Biochemist: The target is a bacterial TNT domain-containing protein, possibly just one domain of it. Its sequence is: MDEAGHIIWPPNRGFAGEPKSTFLETGSRVDRYGYEGGTFVSPEGTPYLNRSLAPGTDLQPYNVYEVVKPVEVQAGEIAPWFDQPGGGLQYEFSKPINELIEDGTLRRVGP

The starting design is a helical minibinder of 88 residues: GFSPEQQDAIRLLAQIANLLLKYDAAKYMNEVEAKLDEIEKKYGKKIKEFAKNQDAIAAEVAKRGGMKEAAAKKSVRWLFKPLIRRAQ

The predicted pose of the binder on its target:
Amino acid sequence: MDEAGHIIWPPNRGFAGEPKSTFLETGSRVDRYGYEGGTFVSPEGTPYLNRSLAPGTDLQPYNVYEVVKPVEVQAGEIAPWFDQPGGGLQYEFSKPINELIEDGTLRRVGP
Amino acid sequence: GFSPEQQDAIRLLAQIANLLLKYDAAKYMNEVEAKLDEIEKKYGKKIKEFAKNQDAIAAEVAKRGGMKEAAAKKSVRWLFKPLIRRAQ
Repeated sequence: MDEAGHIIWPPNRGFAGEPKSTFLETGSRVDRYGYEGGTFVSPEGTPYLNRSLAPGTDLQPYNVYEVVKPVEVQAGEIAPWFDQPGGGLQYEFSKPINELIEDGTLRRVGP
Repeated sequence: GFSPEQQDAIRLLAQIANLLLKYDAAKYMNEVEAKLDEIEKKYGKKIKEFAKNQDAIAAEVAKRGGMKEAAAKKSVRWLFKPLIRRAQ
């Protein structure tokens, strides 16, 4: 927060630098804390503190997804935010996760 | 209960908490800041008074936002920091 009380927002939708377009391949596993109306995931098992999530997000639903059909994402390192160090990797889908599950691109897996 | 002003601030806080905790926080900068600005403009002189009732406010935020009270407490506590600073 700055001196005037404005939140210091991370650049580029939470990416530390410019994200790069890439494809997640069939069999890749990603996870998320949060609702499936969102679009961000990380490689399965990314440490929580490296995700720079808002306070209370650790109490949201946690799911692991498996990529069934190759899917384009924006990929990059996570910026520091919410007094968390960042440094994990995040992938941004172009659609909400619930739509990707419905069309068969992703499937929920374990635990 | 809550005064009409507290109820309106709670509405805005619940909307912010949903954006931050349920969806993709980093994508909603403009919407979150606009709602914080609205709280500041309407209730800035009362923010410190509202902050004395933070836990009760967070419980109502949790109800309206459809989240666990513990999660709403963390979010509301975090949001009152910039709100108090803006009220100075």

Where does it sit?

Structural biologist: On a site made mostly of loops. The target offers nonpolar side chains such as I7, W9, F40, W81 and F82, charges at R32, D58 and E92, and exposed backbone. All structures and binding effects discussed here are predicted rather than measured.

Biochemist: Each trial makes a change to the best binder so far, the parent sequence. What comes of K22L, at the end of helix 1?

Structural biologist: It is inferior by the score. Leucine keeps the backbone hydrogen bonds to the target's R32 and Y35, still lies against Y35, and also reaches Q60. These contacts don't explain the loss.

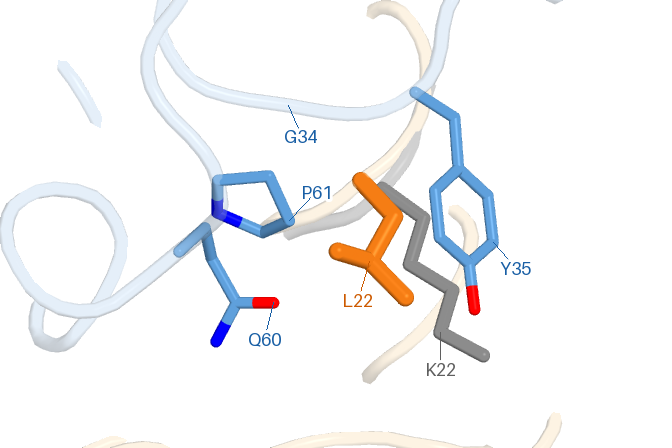
K22L is shown near target Y35 and Q60, with the old side chain gray, the new one orange and target residues blue. In every panel, a dashed line is a polar contact in that particular model; the discussion ignores those that don't recur across predictions.

Biochemist: And A71L, in helix 4?

Structural biologist: By the model, that design is far less likely to bind. Alanine rests against the target's G56 and L59, while the leucine variant cannot be placed reliably. There may be too little room for the larger side chain.

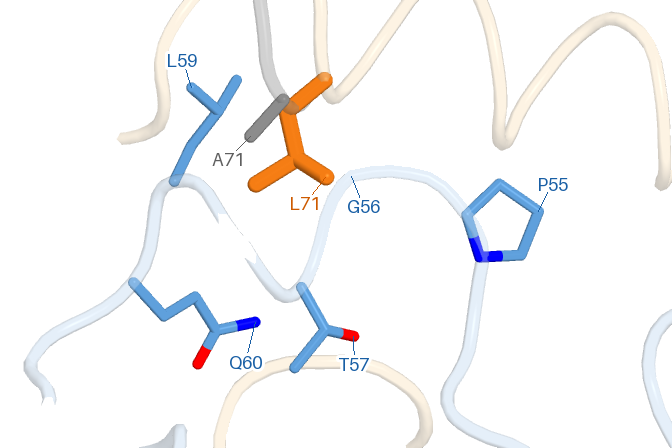
A71L is shown with target G56 and L59.

Biochemist: What about K74E, a turn further along?

Structural biologist: The score rates it inferior. Lysine lies across the target's P55 and G56 and forms a salt bridge with D58. Glutamate keeps that packing and hydrogen-bonds to the G56 backbone, but puts a negative charge beside D58, which probably outweighs the new bond.

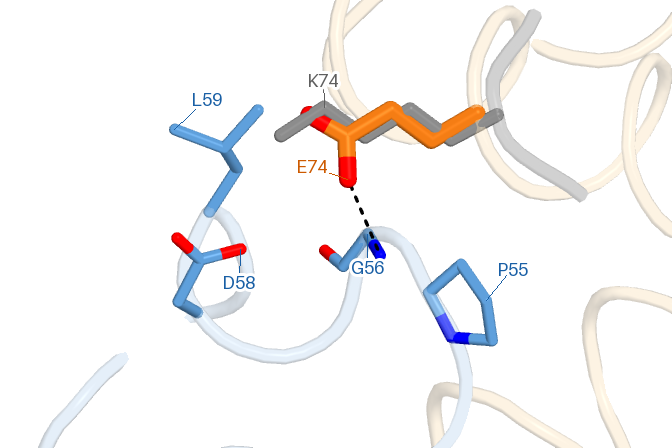
K74E appears beside target P55, G56 and D58.

Biochemist: How does K74F fare?

Structural biologist: It is far inferior to the parent sequence by the score. The ring still meets the target's P55 and G56 but cannot pair with D58. Both replacements suggest that the salt bridge matters, though the contacts don't show why phenylalanine costs more.

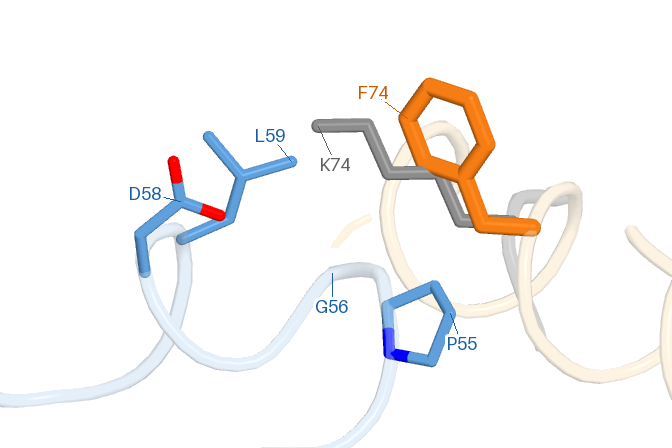
K74F appears beside target P55, G56 and D58.

Biochemist: What happens with A25L, at the start of helix 2?

Structural biologist: Binding becomes less likely, by the model. Alanine touches the target's W81 and F82, and leucine adds W9. However, among other shifts, binder Y23 loses its backbone hydrogen bond to target R32, and binder K27 leaves target R13 and F40. The extra bulk may displace its neighbors.

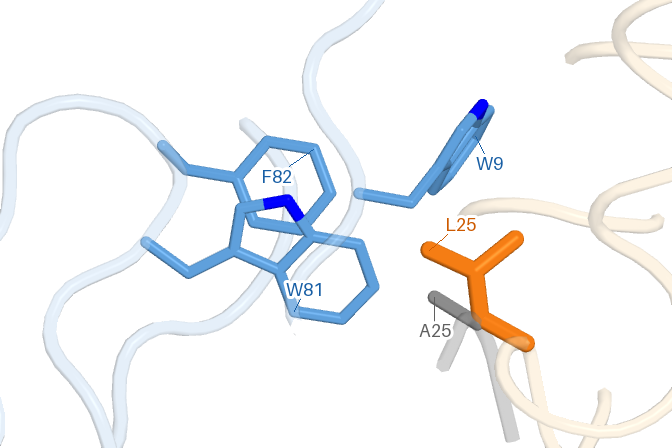
A25L is drawn with target W9, W81 and F82.

Biochemist: And A25R at the same position?

Structural biologist: That is also inferior by the score. Arginine retains the target's W81 and F82, reaches L53, and hydrogen-bonds to the backbone of R51 and S52, while binder K27 again loses target R13. Both larger residues add contacts without benefit, suggesting that a small one fits best.

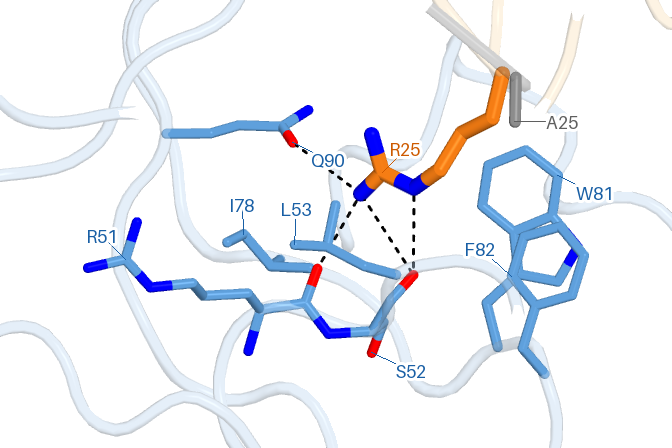
A25R is drawn with target R51, S52, L53, W81 and F82.

Biochemist: What does Y23T do, in the loop between helices 1 and 2?

Structural biologist: It makes the design less likely to bind, by the model. Tyrosine covers the target's G37, and its backbone hydrogen-bonds to R32. Threonine only grazes R32, and binder K22 loses its backbone bonds to target R32 and Y35. Tyrosine may therefore help hold the loop in position.

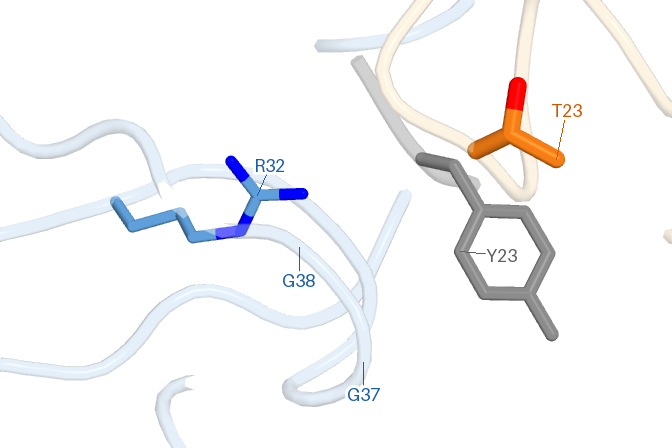
Y23T is shown near target R32, G37 and G38.

Biochemist: How about E33R, in helix 2?

Structural biologist: By the score, it is inferior. Glutamate hydrogen-bonds to the target's W9 and the backbone of I7, whereas arginine only leans on W9. A carboxylate can accept bonds from indole and backbone NH groups, and arginine's side chain cannot, which probably explains the result.

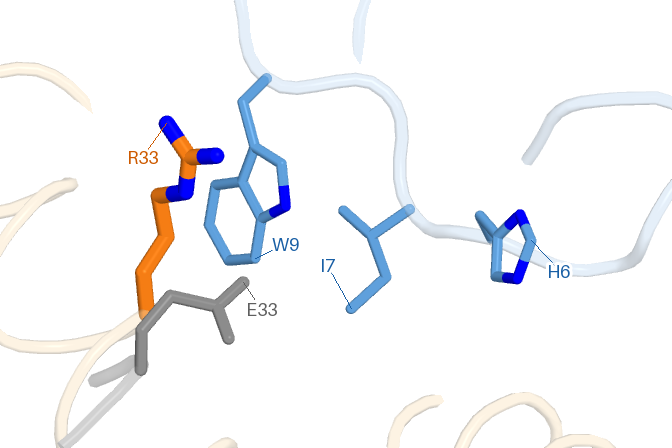
E33R is shown near target I7 and W9.

Biochemist: Near the start of that helix, what comes of A26S?

Structural biologist: The score is about level, so the parent sequence stays. Serine keeps alanine's contacts with the target's R13 and W81 and adds a hydrogen bond to the R13 backbone. That bond may only repay the cost of taking the hydroxyl out of water.

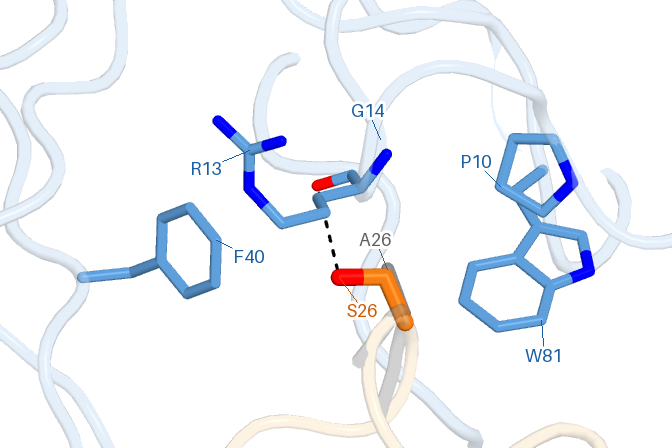
A26S appears with target R13 and W81.

Biochemist: And P82E, in helix 4?

Structural biologist: The model makes it far less likely to bind. Proline touches the target's M1, while glutamate meets I7 instead. Across the interface, binder K22 loses its backbone bonds to target R32 and Y35. Proline may shape this helix in a way that seats the whole binder.

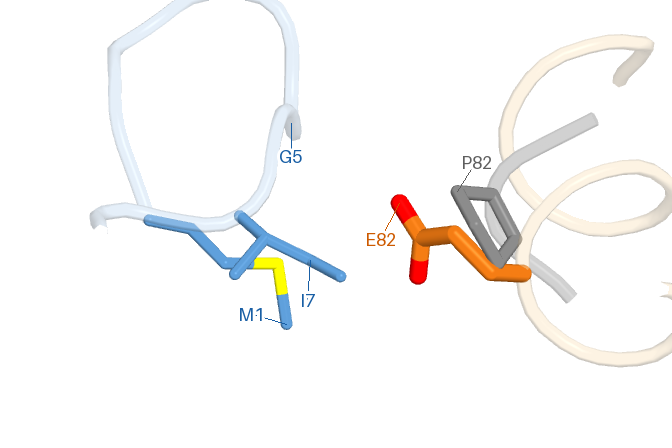
P82E appears with target M1, G5 and I7.

Biochemist: Back in helix 2, what about A26G?

Structural biologist: It is about as likely to bind, by the model, and is not kept. Without alanine's methyl group, the position hardly reaches the target's R13 and W81, while binder K27 gains packing against target E92. The methyl seems to contribute little.

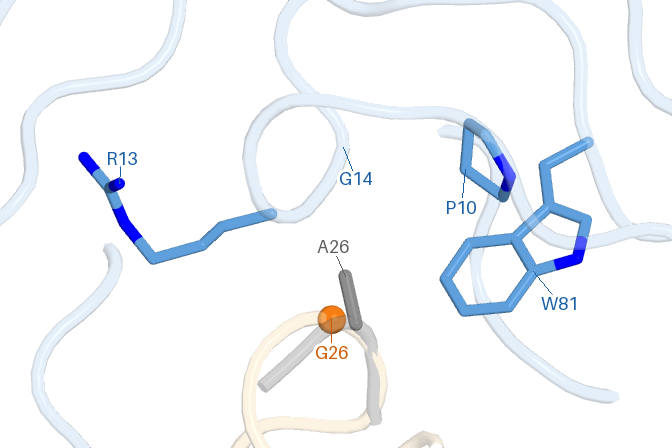
A26G is drawn beside target R13 and W81.

Biochemist: How does R86K fare, near the end of helix 4?

Structural biologist: It comes out inferior by the score. Arginine lies along the target's G5 and H6 and hydrogen-bonds to the G5 backbone. Lysine merely brushes H6. Since the charge is unchanged, arginine's reach and broad guanidinium group probably make the difference.

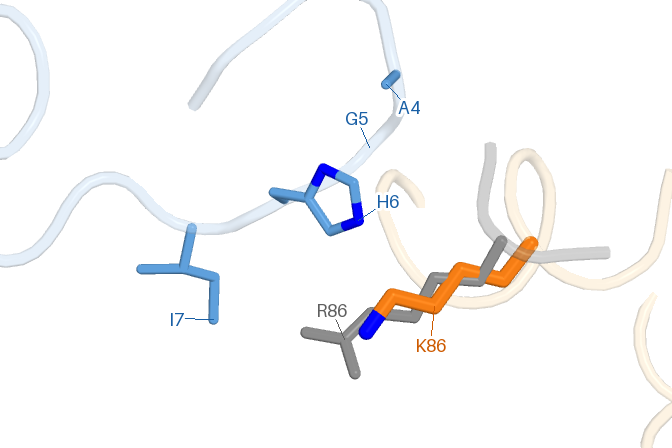
R86K is drawn beside target G5 and H6.

Biochemist: What happens with A26V, in helix 2?

Structural biologist: It is superior by the score and becomes the parent sequence. Valine keeps the target's R13 and W81 and also reaches F40. Some neighboring contacts go, including the backbone bond from binder Y23 to target R32. As serine and glycine make little difference, the gain plausibly comes from nonpolar bulk filling space beside the aromatic rings.

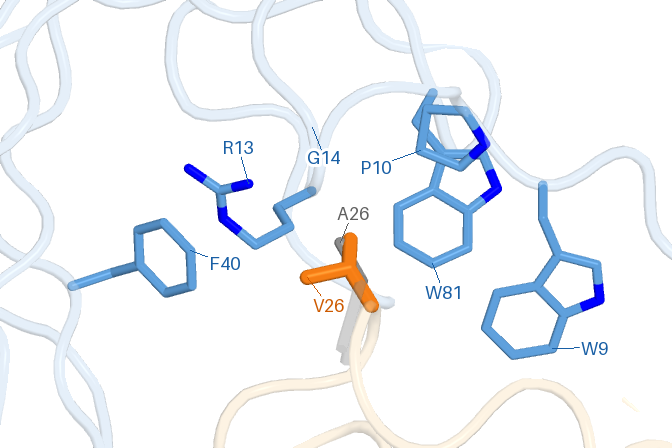
A26V is shown with target R13, F40 and W81.

Biochemist: With V26 in place, what does L20Q do in helix 1?

Structural biologist: That design is far less likely to bind, by the model. Leucine and glutamine both only skim the target's W9, A54, T57 and F82, so direct contacts don't explain it. Binder K22 does lose its backbone bond to target Y35, hinting that leucine supports the end of helix 1.

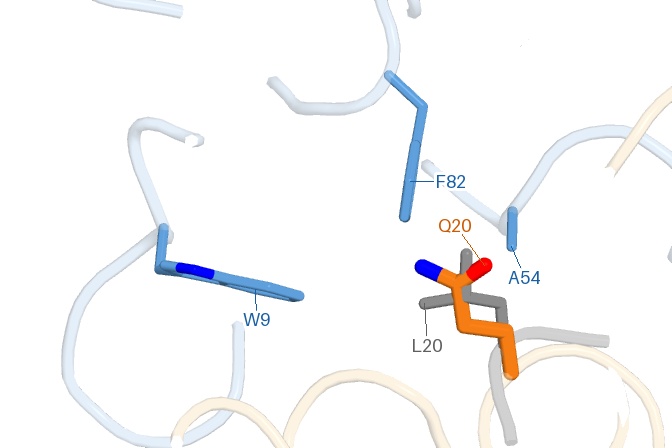
L20Q is shown with target W9, A54 and F82.

Biochemist: And M29Q, in helix 2?

Structural biologist: By the model, it is more likely to bind, so Q29 joins V26 in the parent sequence. Glutamine rests on the target's W9, as methionine does. Meanwhile binder Y23 regains its backbone bond to target R32 and picks up target Y35, so the benefit may be indirect.

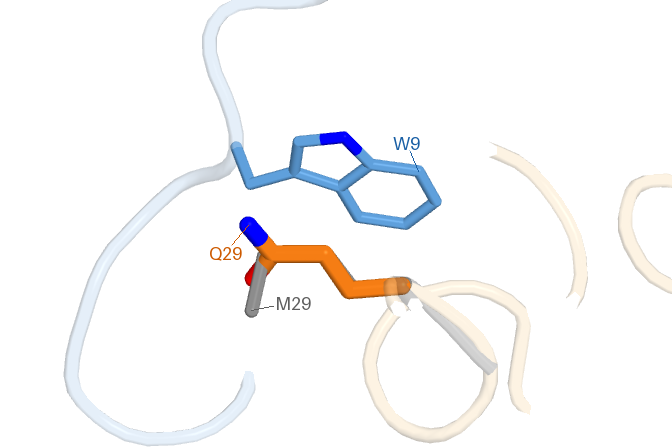
M29Q appears next to target W9.

Biochemist: What about D24E, in the loop before that helix?

Structural biologist: It is far inferior by the score. Glutamate keeps aspartate's salt bridge with the target's R32, its hydrogen bonds to T39, and its contacts with G38 and F40. Packing against T39 goes, as does binder Y23's backbone bond to target R32. The longer side chain may strain a close fit, though these differences seem small for such a loss.

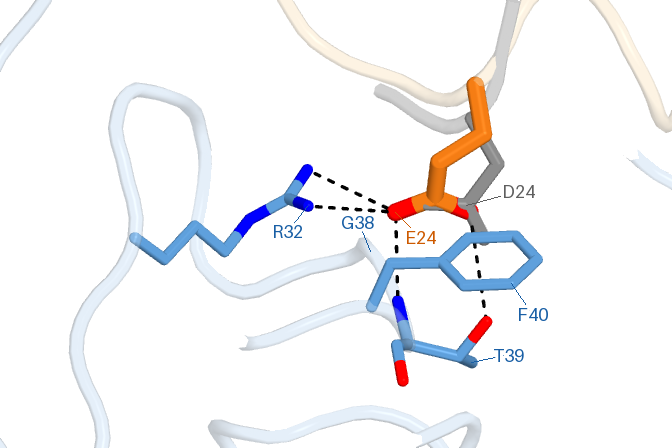
D24E appears among target R32, G38, T39 and F40.

Biochemist: How does E33S fare, in helix 2?

Structural biologist: It is less likely to bind than the parent sequence, by the model. Serine scarcely reaches the target's W9 and loses glutamate's hydrogen bonds to W9 and I7. Together with E33R, this suggests a need for an acceptor with enough length.

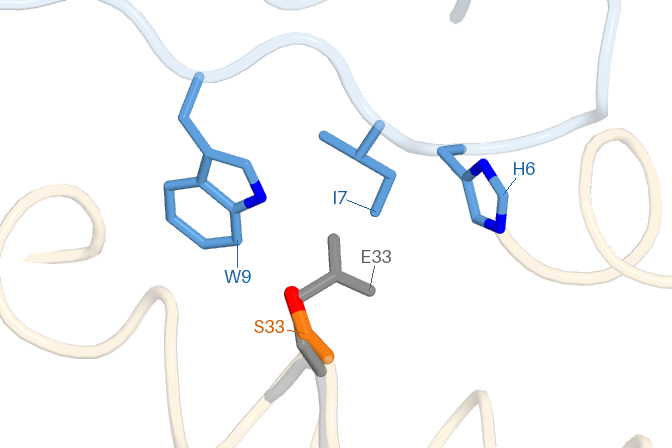
E33S is drawn near target I7 and W9.

Biochemist: Which design is best overall?

Structural biologist: The one carrying A26V and M29Q. It is far superior to the start by the score, and its interface is predicted with confidence. Its sequence is: GFSPEQQDAIRLLAQIANLLLKYDAVKYQNEVEAKLDEIEKKYGKKIKEFAKNQDAIAAEVAKRGGMKEAAAKKSVRWLFKPLIRRAQ

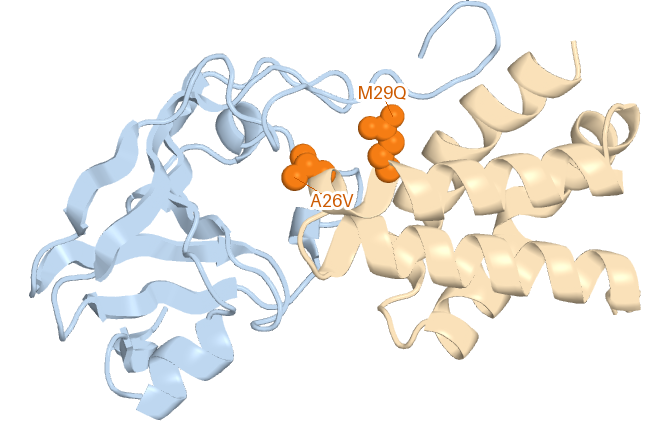
The final complex shows the target in pale blue and the binder in pale orange, with the A26V and M29Q side chains as orange spheres.

Biochemist: So what does this target want from a binder?

Structural biologist: The predictions favor a closely fitted segment at binder positions 22 to 24. That means lysine and tyrosine, with their backbone bonded to target R32 and Y35, then a short aspartate engaging target R32 and T39. Against the target's aromatic patch, they favor a small alanine at binder position 25 and a compact, nonpolar valine at 26. Beside target W9, they prefer glutamine at binder position 29 and a hydrogen-bond-accepting glutamate at 33.

In the binder's helix 4, they favor a small A71, a positive K74 facing target D58, proline at 82, and arginine at 86 reaching the target's backbone. Binder K27 pairs with target E92, and binder W78 lies on target I7, P55 and F82, though no trial tests either.

The predictions argue against bulk at binder positions 25 and 71, removing or reversing the charges at 33 and 74, and swapping L20 for polar glutamine despite its slight contact. Even conservative changes such as D24E and R86K are disfavored, and added contacts alone do not ensure better predicted binding.